Researcher: A phenylalanine, one of an adjacent pair flanked by charged residues, marks this site on 6-phosphogluconolactonase from Cetobacterium. The binder is a 72-residue minibinder.

Target: MRLIKVSKKSDLYKKAIDIFKETTYGKDVVNIAFSGGRTPKEFFTKLSKEDIDWEKINIFLVDERFVPLDSNNSNYNLLKKNLLDKIDIPEKNIHKIEILKTPLDSKIDYEKRLLKYFKGDIKFDAVYLGIGEDGHTGSIFTMDDIEVLEPTLITESSNHPHKRITLSMETINKAEKKIVIATKEKAEVLENLPKFKCPAFFIDNPIVLMEYEK

Starting design: MTVEEKIGVVIAKMIQTEKEIGDLKRQYAEAEKKGDTPYIKKRRRDLKHDILFKTFILKQLFWELEALLAQL

Here is the predicted structure of the unmutated complex.
Amino acid sequence: MRLIKVSKKSDLYKKAIDIFKETTYGKDVVNIAFSGGRTPKEFFTKLSKEDIDWEKINIFLVDERFVPLDSNNSNYNLLKKNLLDKIDIPEKNIHKIEILKTPLDSKIDYEKRLLKYFKGDIKFDAVYLGIGEDGHTGSIFTMDDIEVLEPTLITESSNHPHKRITLSMETINKAEKKIVIATKEKAEVLENLPKFKCPAFFIDNPIVLMEYEK
Amino acid sequence: MTVEEKIGVVIAKMIQTEKEIGDLKRQYAEAEKKGDTPYIKKRRRDLKHDILFKTFILKQLFWELEALLAQL
């Protein structure tokens, strides 16, 4: 684990953007997955203002709520409003989780498109993750969820509304870089990860960007 | 602590963690022989989760060791 502590939230997002740019440097095609929530909103807004060659960037989702894509609860909607609508990215480079008739249909569709795009070896250049107060990441909520070896899974939790379609921990951990962005209210969760036996603990060799109070 | 001393500490932790994983795997194998009562199913699941947890700690220790060796 590489831990990078910053004292200001603005520096947190600056570091996240610096890693994004480093990941894209010298590559013709870059594959990046984003998660939803409040932390990504501010990161997306700041990232949208950067001078980036979006034509070479392919954007994927870590997870999605099984709700209409125009819902305020959709991770795609958050990404669209705060990043995609503000940048010059080809439509073909946007790889959303489609909301089909059932969660299983949506999972199968996303898996099929991932396997086709990556030619059987799903490996992102970077995956951007948050952490919940309960130690979940993406929509991976339990130890049983972590055991899934398939590329994606359907999850749910009594503490979090809606069924989810999510990348598996196996798929997340295949990524070249796993970047965790944690604001100061999540610092205690991060500092106690091994103690909690929580899903975020199982992120393999992450770059952790943590806001701390001096 | 020197880099060499830190390497020694990490290796000792890896050896202990491997021993703990072995003990948990033996307990899992014993639980598999006892059938599928709700109690035994829960015990196997808990052991499997503990094995997964300790295995990941061992993986983190391998990363720590690799980082220390790079300083030599």
């Amino acid at each position: 684990m590489r831990l990078i502590k910053v004292s200001k939230k603005s520096d947190l997002y600056k570091k996240a953007i610096d890693i994004f740019k480093e990941t894209t440097y010298g590559k013709d095609v870059v594959n990046i997955a984003f998660s939803g929530g409040r932390t990504p909103k501010e990161f997306f807004t700041k990232l949208s203002k950067e001078d980036i060659d979006w034509e070479k960037i392919n954007i994927f989702l870590v997870d999605e709520r099984f709700v209409p894509l125009d819902s305020n609860n959709s991770n795609y909607n958050l990404l669209k409003k705060n990043l995609l609508d503000k940048i010059d990215i080809p439509e073909k480079n946007i790889h959303k989780i489609e909301i089909l008739k059932t969660p299983l249909d949506s999972k199968i569709d996303y898996e099929k498109r991932l396997l086709k795009y990556f030619k059987g070896d799903i490996k992102f250049d970077a995956v951007y993750l948050g952490i919940g107060e309960d130690g979940h990441t993406g929509s991976i909520f339990t130890m049983d969820d972590i055991e899934v070896l398939e590329p994606t899974l359907i999850t749910e939790s009594s503490n979090h509304p809606h069924k989810r379609i999510t990348l598996s921990m196996e798929t997340i951990n295949k990524a070249e870089k796993k970047i965790v962005i944690a604001t100061k209210e999540k610092a205690e969760v991060l500092e106690n990860l091994p103690k909690f036996k929580c899903p975020a603990f199982f992120i393999d060799n992450p770059i952790v960007l943590m806001e701390y109070e001096k | 602590m020197t880099v060499e001393e830190k390497i020694g500490v990490v290796i000792a932790k890896m050896i202990q963690t491997e021993k703990e994983i072995g003990d948990l795997k033996r307990q899992y194998a014993e639980a598999e022989k006892k059938g599928d009562t709700p109690y035994i199913k829960k015990r196997r699941r808990d052991l499997k989760h503990d094995i997964l947890f300790k295995t990941f700690i061992l993986k983190q220790l391998f990363w720590e060791l690799e980082a220390l060796l790079a300083q030599l």

How do they meet?

Modeller: All the structures and binding effects here are computed predictions, not measurements. The binder's second helix lays Phe53, Phe56, Ile57 and Gln60 against that phenylalanine, the target's Phe201. Around them, binder residues Arg45, Lys48, Asp50 and Lys59 form salt bridges with the target's Asp144, Glu147, Lys197 and Asp204, respectively.

Researcher: What does the substitution F53Y do?

Modeller: Predicted binding is about the same. Like phenylalanine, tyrosine rests against the target's Lys197, Phe201 and Phe202, but it trades packing on Pro194 for a hydrogen bond to that residue's backbone. The start remains the working design.

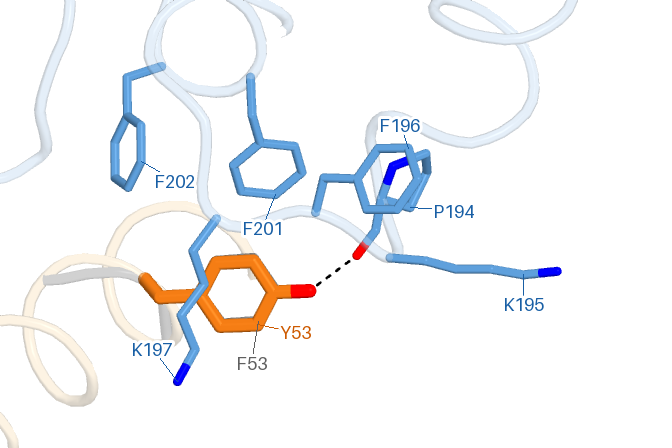
F53Y near the target's Pro194, Lys197, Phe201 and Phe202, with the old side chain gray, the new one orange and target residues blue. Each close-up shows one of several predicted models, with close polar atoms joined by dashes; the text goes by what most predictions agree on, which may be fewer bonds.

Researcher: And F56Q?

Modeller: The modelled interaction gets much stronger. The binder's Phe56 lies along target residues Phe201 to Asp204. Glutamine still packs against Phe201 and Phe202, and adds hydrogen bonds to Asp204 and the Phe201 backbone. An amide probably suits this partly polar spot better than a ring, even though some neighbouring contacts go, including the bond from the binder's Trp63 to Asp204. This becomes the working design.

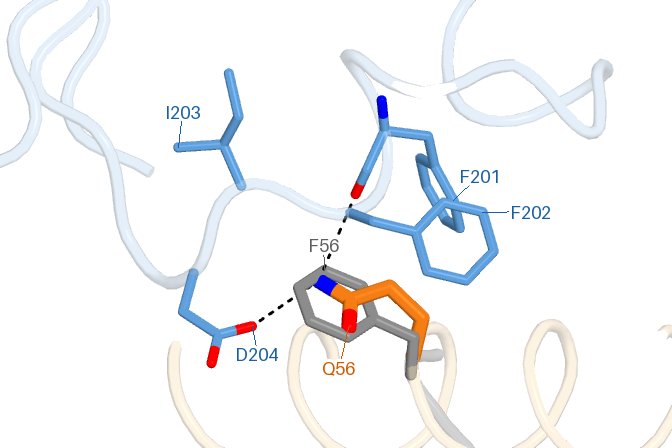
F56Q beside the target's Phe201, Phe202, Ile203 and Asp204.

Researcher: How does R45K compare?

Modeller: It ranks about level and is not kept. Either side chain forms a salt bridge with the target's Asp144, so the two positive groups seem interchangeable here.

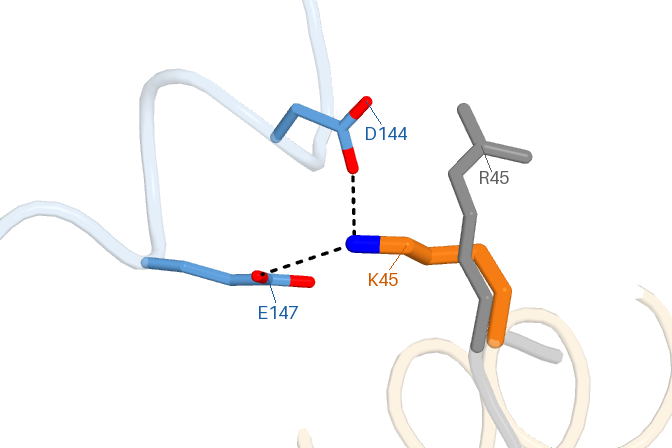
R45K with the target's Asp144 and Glu147.

Researcher: What about F53G/I57F?

Modeller: That variant comes out behind in the prediction. Glycine gives up the ring's packing against the target's Lys197, Phe201 and Phe202, while the binder's new Phe57 only grazes Phe201, where isoleucine sits snugly. Either substitution could be responsible.

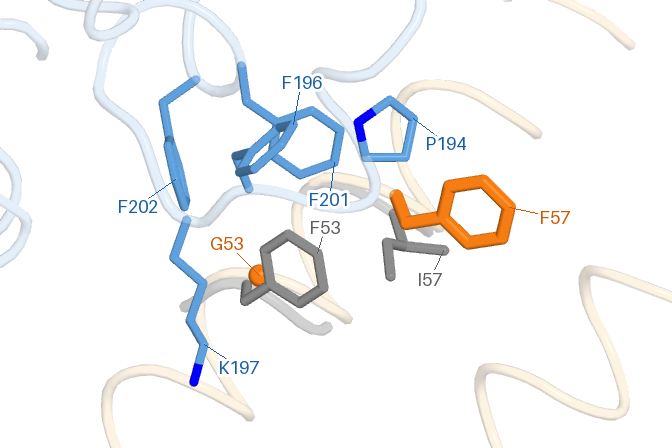
F53G/I57F near the target's Lys197, Phe201 and Phe202.

Researcher: And F53Y/Q56L?

Modeller: Predicted binding is far weaker, and the binder has no reliable placement. Leucine cannot make the side-chain hydrogen bonds of the binder's Gln56. Since F53Y is neutral in the starting design, Q56L is the likelier cause, though this pair does not isolate it.

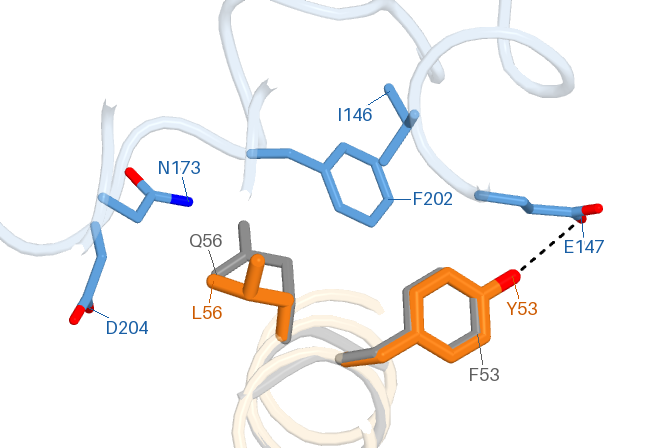
F53Y/Q56L, with the old binder laid onto the new pose, near the target's Ile146, Glu147, Phe202 and Asp204.

Researcher: What happens with W63N?

Modeller: It ranks lower. The binder's Trp63 leans on Asn205 in a target loop, whereas asparagine finds no lasting partner. New contacts elsewhere, including one between the binder's Leu52 and the target's Phe202, apparently do not compensate.

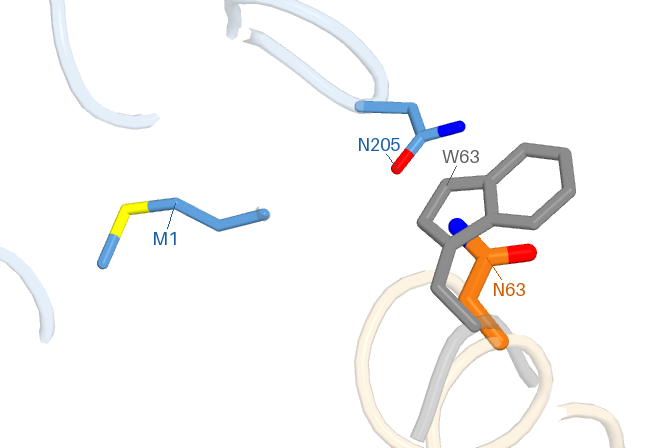
W63N with the target's Met1 and Asn205.

Researcher: How does Q56S fare?

Modeller: It is predicted to bind much more weakly. The pose is too uncertain to read contacts from, but serine is probably too short to both pack on the target's phenylalanine pair and reach Asp204, as glutamine does. Polarity alone seems insufficient.

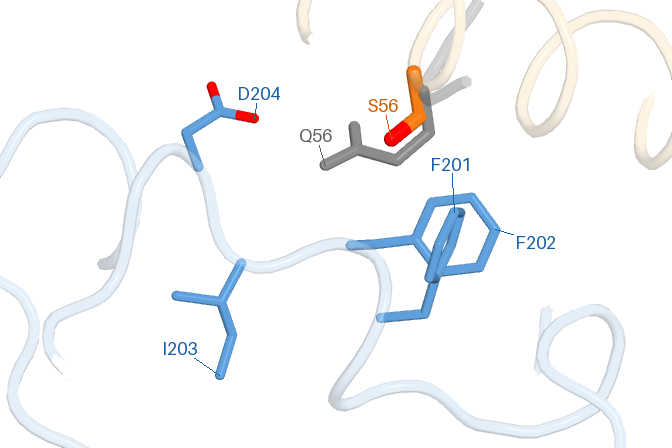
Q56S beside the target's Phe201, Phe202 and Asp204.

Researcher: And W63S?

Modeller: The modelled interaction gets weaker. Serine only brushes the target's Asn205, where tryptophan offers a broad face. The target's Phe202 also exchanges contact with the binder's Phe53 for contact with Leu52.

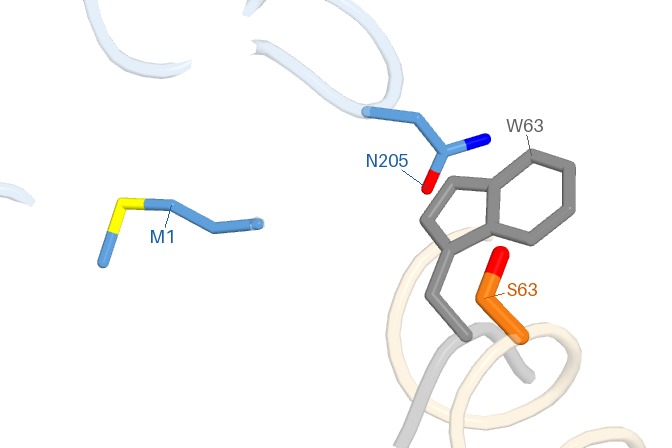
W63S near the target's Met1 and Asn205.

Researcher: What about W63A?

Modeller: This variant also ranks lower. Alanine scarcely reaches the target's Asn205, and the binder's Phe53 again loses the target's Phe202. With polar and nonpolar replacements both behind, tryptophan's size is plausibly what matters.

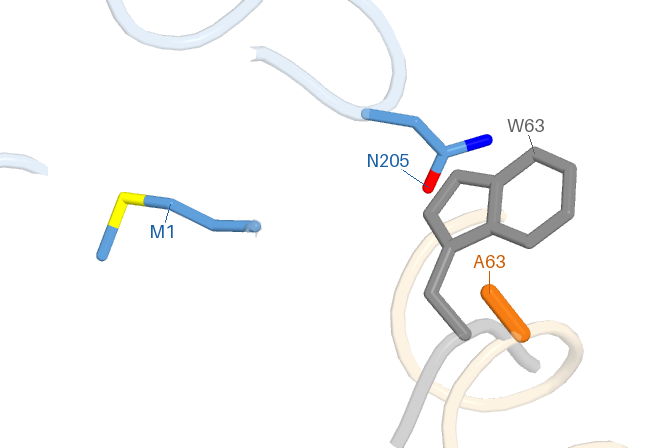
W63A beside the target's Met1 and Asn205.

Researcher: What does K48M/I57P do?

Modeller: It comes out far behind in the prediction, with no dependable pose. Methionine lacks the charge that pairs with the target's Glu147. Proline replaces an isoleucine resting on the target's Phe201 and may distort the binding helix. Their effects cannot be separated.

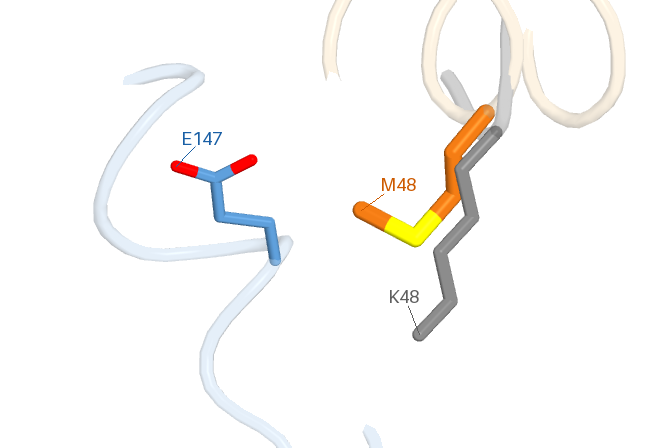
K48M near the target's Glu147, with the old binder laid onto the new pose.

Researcher: And F53D/Q60M?

Modeller: Predicted binding is much weaker, and where the binder sits is unclear. Both original residues pack against the target's Phe201. A carboxylate facing that aromatic surface would probably be costly, but methionine may contribute too.

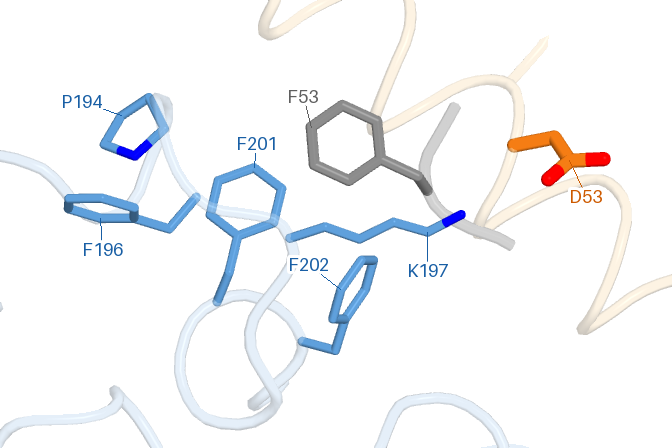
F53D with the target's Lys197, Phe201 and Phe202.

Researcher: How about F53H alone?

Modeller: It ranks far lower, without a trustworthy pose. Histidine is smaller and more polar than phenylalanine or tyrosine, which suggests that the patch formed by the target's Lys197, Phe201 and Phe202 prefers a larger, more hydrophobic ring.

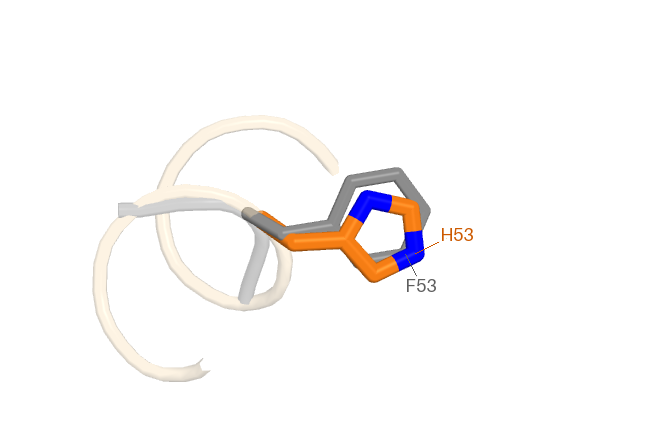
F53H, with the old binder laid onto the new pose and no target residue close enough to draw.

Researcher: What comes of Q56E/K59H?

Modeller: The modelled interaction gets far weaker, and the binder's placement is uncertain. The binder's Gln56 and Lys59 both engage the target's Asp204. Glutamate would bring a like charge near it, and mostly neutral histidine would be a poor salt-bridge partner. Either could explain the drop.

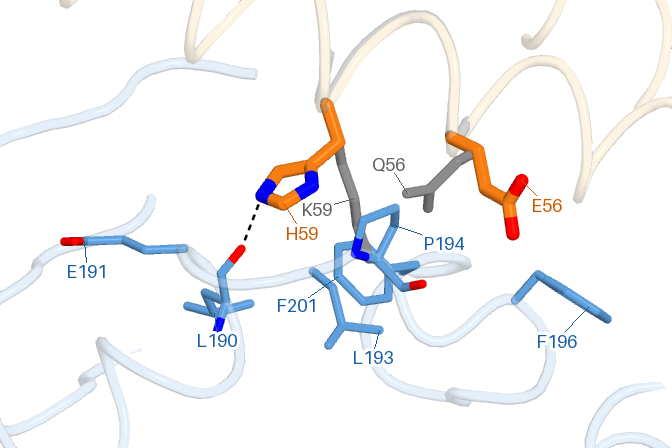
Q56E/K59H, with the old binder laid onto the new pose, near the target's Leu190, Glu191, Pro194 and Phe201.

Researcher: And Q56I?

Modeller: It is predicted to bind far more weakly, with no settled pose. Isoleucine's side chain cannot donate a hydrogen bond to the target's Asp204, consistent with this position favoring a donor of glutamine's reach.

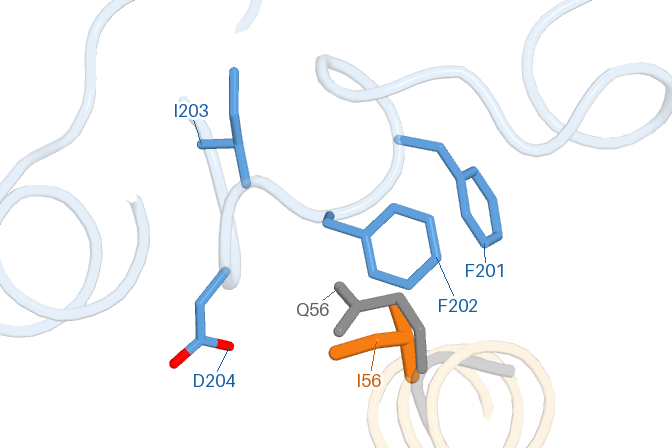
Q56I beside the target's Phe201, Phe202 and Asp204.

Researcher: What does H49G do?

Modeller: Predicted binding is weaker. The binder's His49 rests on the target's Met143 and hydrogen-bonds to Asp144 and Glu147. Glycine retains only a glancing contact with Met143 and may also loosen the helix. The working design still carries F56Q alone.

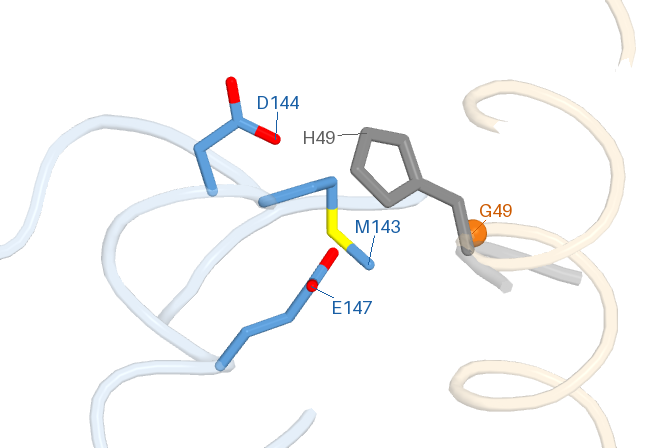
H49G with the target's Met143, Asp144 and Glu147.

Researcher: How does K48R fare?

Modeller: It comes out ahead in the prediction and becomes the working design. Arginine preserves lysine's salt bridge to the target's Glu147, and the binder's His49 gains packing against that same residue. Arginine's broader charged group may fit the carboxylate better.

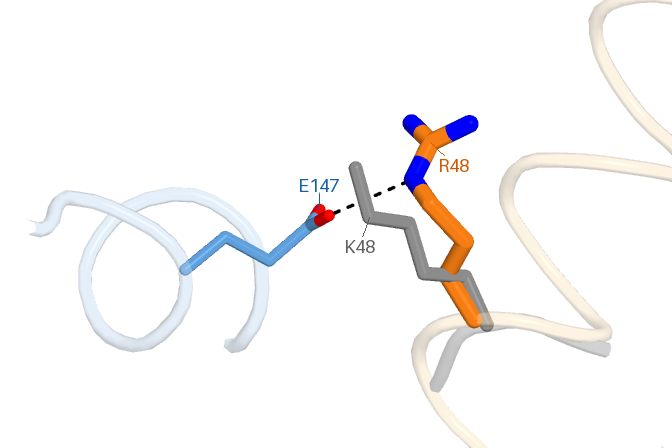
K48R beside the target's Glu147.

Researcher: And I57V/Q60N?

Modeller: This variant is predicted to bind more tightly, so both substitutions are carried forward. Both shorten side chains lying on the target's Phe201: valine stays packed there, while asparagine hardly reaches it. The binder's Gln56 also loses its bond to the Phe201 backbone. These contacts do not explain the gain, and neither substitution can be credited alone.

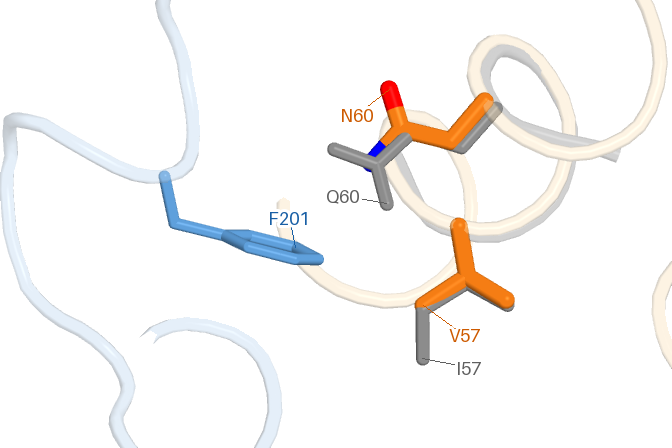
I57V/Q60N with the target's Phe201.

Researcher: What about R48I?

Modeller: It ranks much lower and is not kept. Isoleucine loses the salt bridge to the target's Glu147 and makes little contact with it, while the binder's Leu52 comes away from Met143 and Glu147. The binder's Arg45 picks up a bridge to Glu147, apparently without making up for those losses.

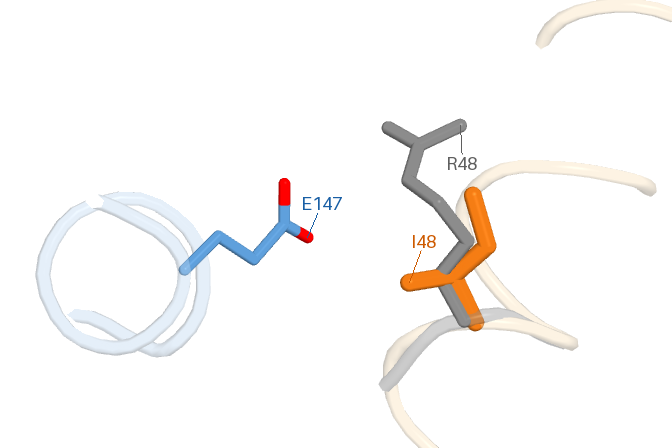
R48I near the target's Glu147.

Researcher: Which design ranks highest overall?

Modeller: The one carrying K48R/F56Q/I57V/Q60N. It is predicted to bind much more tightly than the start, and its interface is modelled with confidence.

Final design: MTVEEKIGVVIAKMIQTEKEIGDLKRQYAEAEKKGDTPYIKKRRRDLRHDILFKTQVLKNLFWELEALLAQL

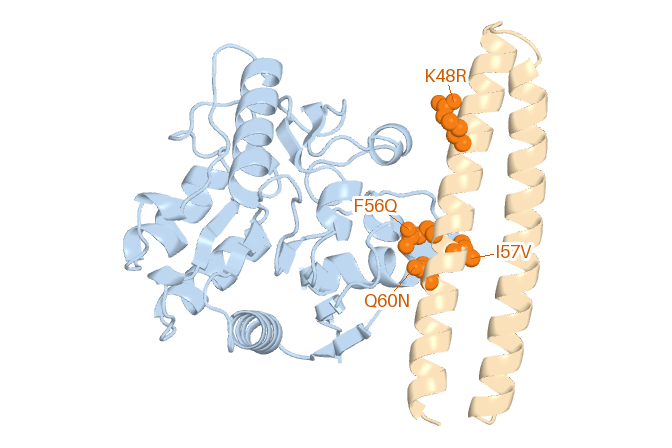
The whole final complex, with the target pale blue, the binder pale orange and the side chains that differ from the start as orange spheres.

Researcher: So what does this target want from a binder?

Modeller: The predictions favor a helix that covers the target's Phe201 and Phe202 and meets the acidic residues on either side. At its centre, binder position 53 suits a large aromatic ring, phenylalanine or, at least in the starting design, tyrosine. Position 56 suits glutamine, which packs on both target rings and hydrogen-bonds to Asp204. Val57 and Asn60 are favored as a pair.

On one side, the target's Asp144 and Glu147 are best met by arginine or lysine at binder position 45, arginine at 48 and histidine at 49. On the other, the binder's Lys59 pairs with the target's Asp204, and its bulky Trp63 covers Asp204 and Asn205.

The predictions disfavor histidine at 53, serine or hydrophobic side chains at 56, loss of the positive charge at 48, glycine at 49 and small residues at 63. Acidic residues at 53 or 56, glycine at 53 and proline within the helix also look unfavorable, though that evidence comes only from paired substitutions.